The target is a MADS-box domain-containing protein from Leotiomycetes.

Target sequence: MDNVNVKRNEERKKRKKKNEGINRRKKTLIKKAYELGKLDGIDVALIISKYGRYTTYSSNGYASRFPSMAEIQAAYPLPKNLLPKDVERRLSNKRKEITEEE

Starting minibinder: EPPVVVEPDRDYILLGLNLFGIRLQIRREPDPDGRPVVRVRMRGDYSDVPPENARAVRDLIAEAERLAAQ

All structures and binding outcomes here are computer predictions, not measurements.

Problem: The starting design has no reliable placement on the target, so its loop residue F20 has no assignable contacts. What does adding a hydroxyl through F20Y do?

Solution: Predicted binding is about the same. The model still cannot place the binder, and the starting design remains the current lead.

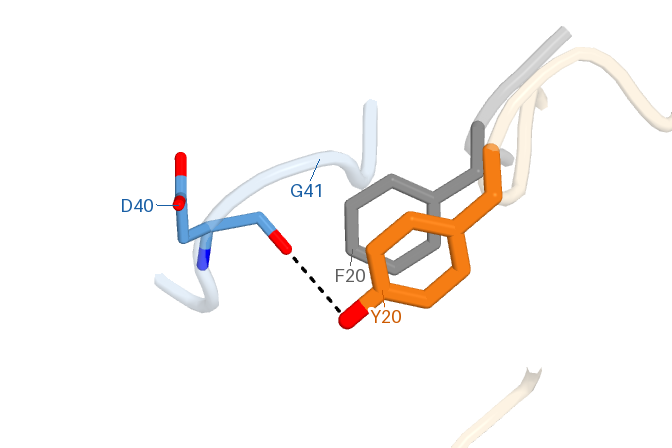
F20Y near target D40 and G41, with the old side chain gray, the new one orange and target residues blue. The close-ups each come from a single predicted structure, whose polar contacts are dashed; the description keeps to bonds found in a majority of the models.

Problem: N18D+E65A adds a negative charge to the binder's first strand and removes one from its helix. Neither old residue has known contacts. How does the mutant fare?

Solution: Predicted binding is far stronger, and this becomes the current lead. Binder D18 pairs its backbone with target D43, despite their like charges, and rests against target Y62. Binder A65 makes no lasting contact. This comparison cannot divide the credit between the substitutions.

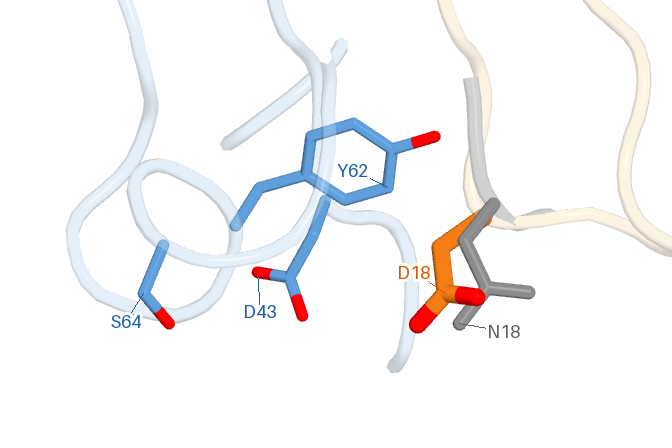
N18D beside target D43, Y62 and S64.

Problem: In the binder's helix, V57 rests against target L36. What happens with V57E?

Solution: The mutant is predicted to bind far worse and has no dependable pose. A charged carboxylate probably suits this leucine contact much less than a small hydrophobic group does.

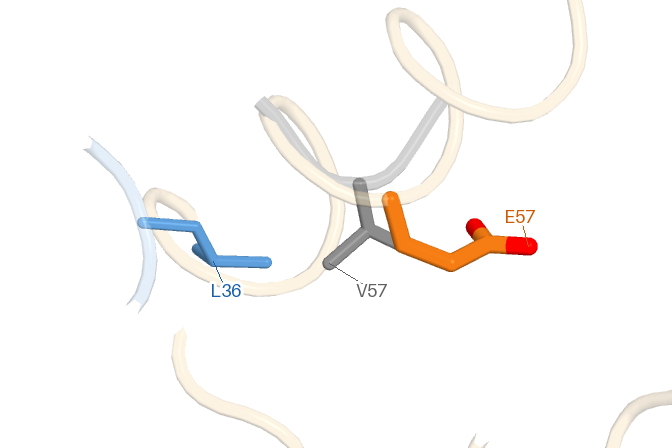
V57E overlaid on the lead's pose, near target L36.

Problem: Binder strand residue L14 pairs with the backbone of target I47 and touches I47 and F66. Binder helix residue E63 meets target T28, L29 and K32. What follows from L14R+E63I?

Solution: The pair is predicted to be very damaging, leaving the binder's placement uncertain. Arginine in a hydrophobic patch could be responsible, as could losing an acid near target K32, but neither substitution is tested alone.

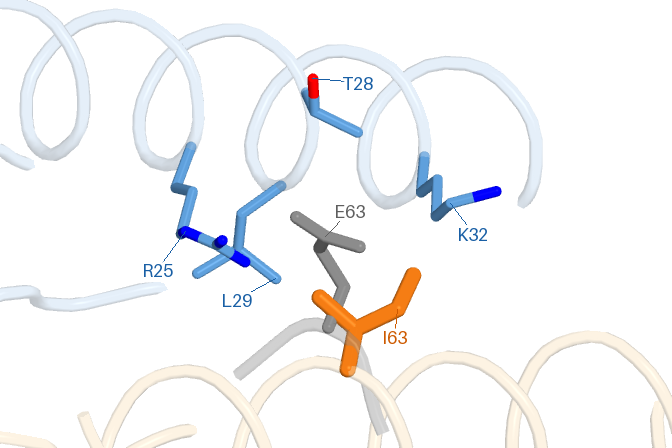
E63I overlaid near target R25, T28, L29 and K32.

Problem: Binder loop residue R10 hydrogen-bonds through its backbone to target S49, while strand residue G16 pairs with target A45. How does R10N+G16Y compare?

Solution: It is predicted to be tolerated, with no clear gain, and is not carried forward. Binder N10 only grazes target S49. Binder Y16 keeps the backbone pairing and lies against target A45 and Y62, so there appears to be room for a ring. The two effects may be small or may cancel.

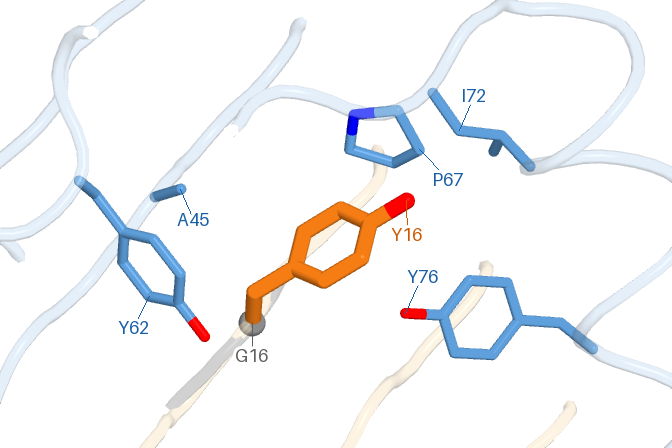
G16Y among target A45, Y62, P67, I72 and Y76.

Problem: Binder loop residue D9 has no persistent contact. On the first strand, Y12 pairs with target S49 and both touches and hydrogen-bonds to target Y54. What does D9S+Y12E do?

Solution: By the model, the mutant is far less likely to bind and finds no reliable position. Losing the tyrosine's contacts is the likelier cause, though this pair alone cannot establish that.

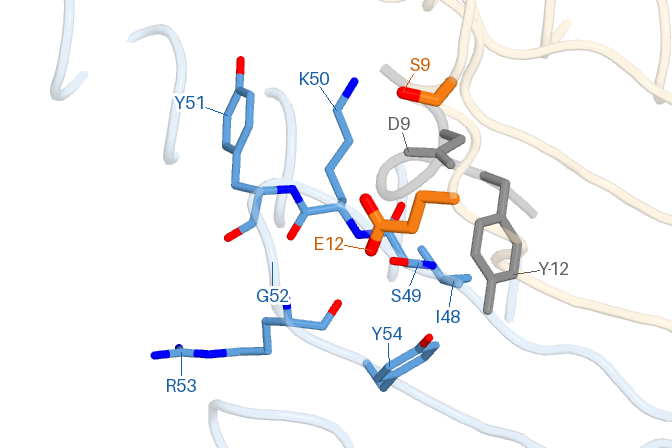
D9S+Y12E overlaid along the target stretch from I48 to Y54.

Problem: L15, on the binder's first strand, only brushes target V44, A45 and F66. What is the effect of L15N?

Solution: Predicted binding is much weaker, with no trustworthy pose. Such light contacts do not explain the loss. Leucine may support the strand or the binder's fold in a way that polar asparagine cannot.

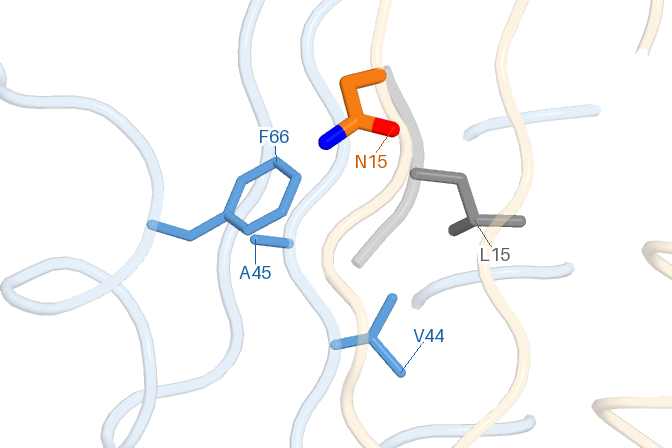
L15N overlaid near target V44, A45 and F66.

Problem: Binder strand residue I13 sits against target L29 and I48. How does moving its side-chain branch, through I13L, affect binding?

Solution: The mutant is a far poorer predicted binder, and the model cannot settle its placement. Hydrophobicity hardly changes, so shape probably matters: isoleucine's beta branch favors strands and may fit this site more closely.

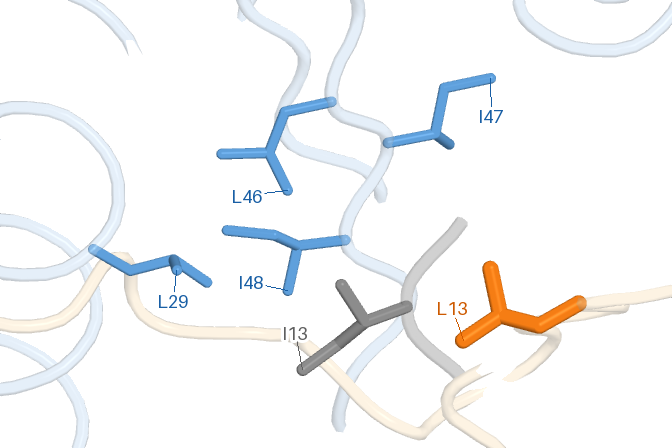
I13L overlaid near target L29, L46, I47 and I48.

Problem: Binder helix residue L60 contacts target L29, K32 and A33. What does the opposite exchange, L60I, do here?

Solution: Predicted binding is essentially unchanged, and the current lead keeps L60. Isoleucine retains those contacts and also reaches target L36, suggesting that this site accepts either shape at this size.

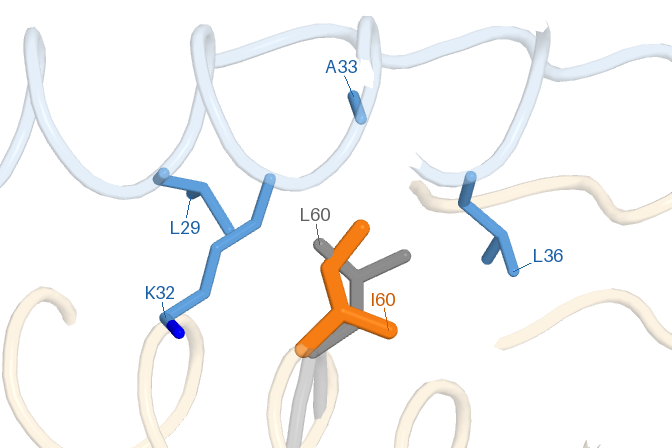
L60I beside target L29, K32, A33 and L36.

Problem: L60W puts an indole in place of the same leucine, against target L29, K32 and A33. What is the result?

Solution: This substitution is predicted to be severely damaging, and no convincing pose remains. Since leucine and isoleucine both fit, tryptophan is probably too bulky for the space between the binder and target helices.

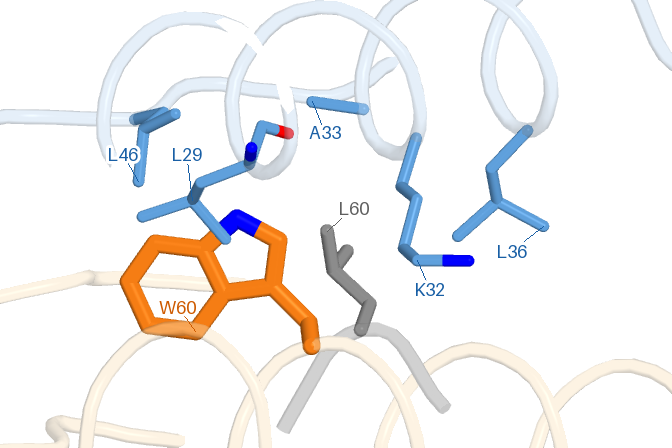
L60W overlaid near target L29, K32, A33, L36 and L46.

Problem: Y12R replaces the binder strand tyrosine that contacts target S49 and Y54 with a long, positive side chain. How does it fare?

Solution: It is predicted to bind far worse, without a well-defined placement. Arginine can form hydrogen bonds, but probably cannot reproduce the ring's fit against target Y54.

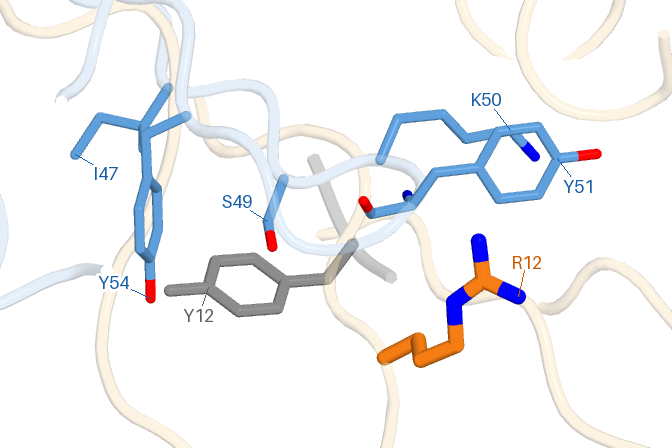
Y12R overlaid near target I47, S49, K50, Y51 and Y54.

Problem: What does Y12E do alone, changing that contact with target S49 and Y54 while binder D9 stays in place?

Solution: Predicted binding is again far weaker and the pose uncertain, so Y12E needs no help from D9S to cause the loss. With both charges disfavored, the site appears to prefer a neutral aromatic residue.

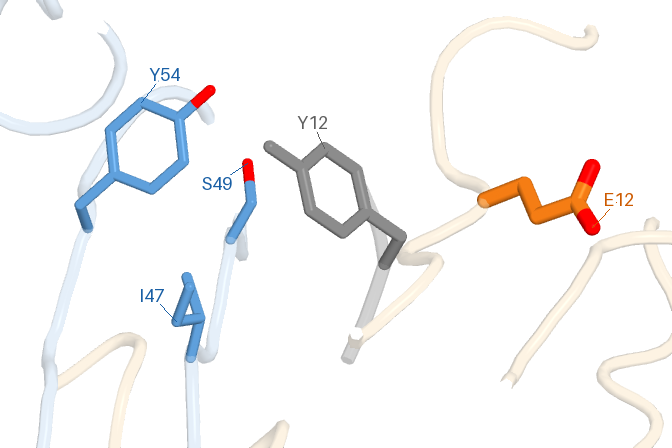
Y12E overlaid near target I47, S49 and Y54.

Problem: L19, in the loop just after the binder's first strand, touches target I42. What comes of L19P?

Solution: The mutant is a better predicted binder and becomes the current lead. P19 still touches target I42, while binder L17 now meets target L36 and binder R23 hydrogen-bonds to target Y62. The close approach of like charges between binder D18 and target D43 disappears. So do binder L60's contact with target L29 and binder Q70's hydrogen bond to target Y51. Proline may stiffen the loop in a shape that seats its neighbors better.

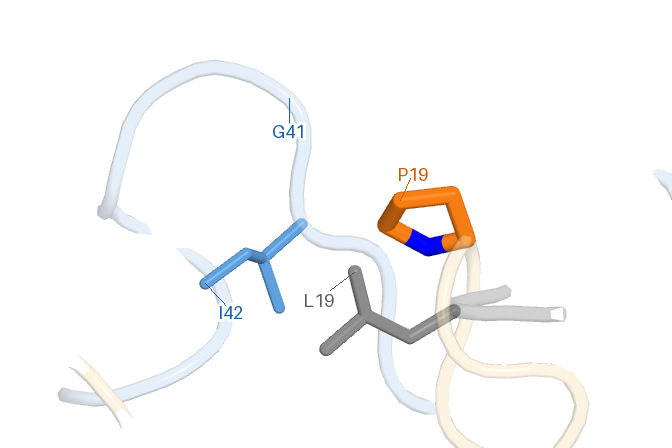
L19P beside target G41 and I42.

Problem: E1, at the tip of the binder's N-terminal loop, makes only glancing contact with target R65. What does E1G change?

Solution: Predicted binding stays level, and the substitution is not kept. G1 has no lasting contact, and binder V57 replaces L17 against target L36. Any attraction between the terminal glutamate and the arginine probably contributes little.

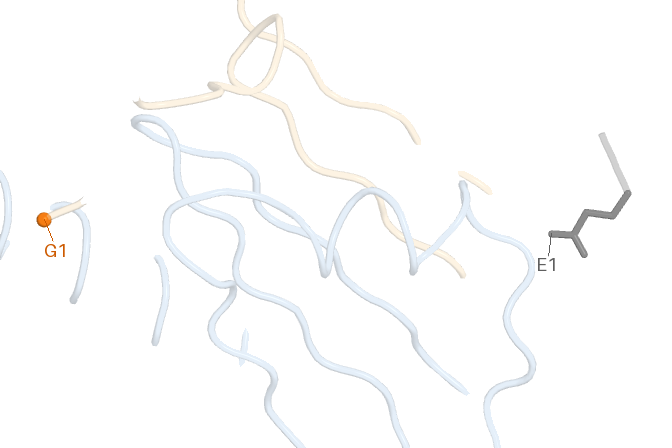
E1G, with no target residue near enough to draw.

Problem: Binder strand residue D18 pairs with the backbone of target D43 and rests on target Y62. What happens when D18N restores the starting residue?

Solution: The reversal is predicted to be tolerated, with little net change, and the current lead keeps D18. N18 preserves both interactions. Elsewhere, binder P19 and R23 lose their respective links to target I42 and Y62, and binder V57 replaces L17 at target L36. The charge seems dispensable, which points to E65A as the source of the earlier large gain, although L19P has since changed the background.

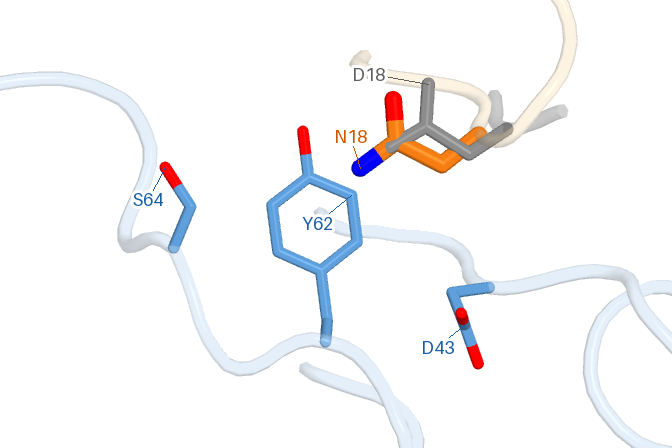
D18N beside target D43, Y62 and S64.

Problem: V4, in the binder's N-terminal loop, has no persistent target contact. How does the larger ring of V4F affect the design?

Solution: By the model, this mutant is more likely to bind, and it becomes the current lead. F4 makes no stable contact either, so direct packing does not explain the gain. Binder L15 now meets target L46, binder V57 replaces L17 at target L36, and binder Q70 leaves target R25. The effect may be indirect.

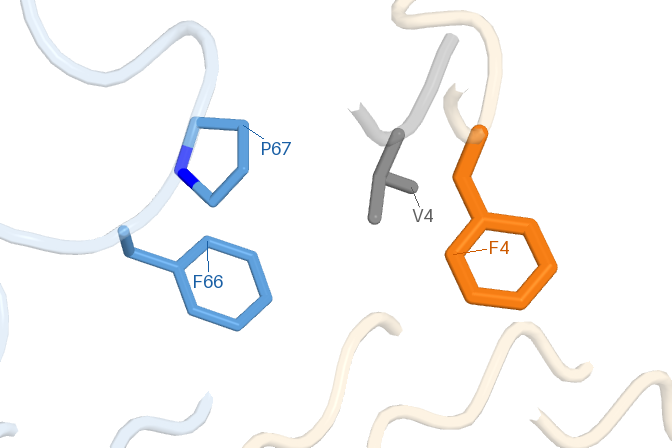
V4F near target F66 and P67.

The best design overall carries V4F+N18D+L19P+E65A. It is predicted to bind far better than the start, with a confidently modelled interface.

Final sequence: EPPFVVEPDRDYILLGLDPFGIRLQIRREPDPDGRPVVRVRMRGDYSDVPPENARAVRDLIAEAARLAAQ

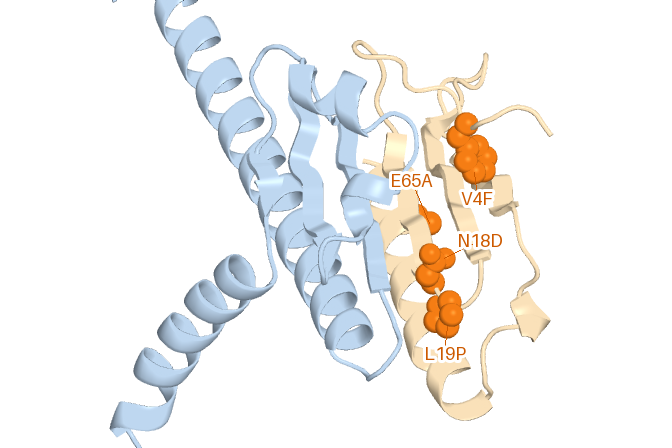
The final complex, with the target pale blue, the binder pale orange and side chains that differ from the start as orange spheres.

The predictions favor a binder that extends the target's sheet, with binder Y12, L14, G16 and D18 pairing backbones with target S49, I47, A45 and D43. Along this strand they prefer an aromatic residue at 12, isoleucine at 13, and hydrophobic side chains at 15 and probably 14. Position 18 accepts aspartate or asparagine, and 16 appears to have room to spare. Proline is favored at 19, as are phenylalanine at 4 and probably alanine at 65, though those last two lack steady target contacts.

The binder's helix supplies the other main surface. Here the predictions favor modestly sized hydrophobic residues at 57 and 60, facing target L36, K32 and A33, while binder E63 forms a modelled salt bridge with target R25. They argue against either charge at binder position 12, leucine at 13, asparagine at 15, an acid at 57, tryptophan at 60, and the combination L14R+E63I.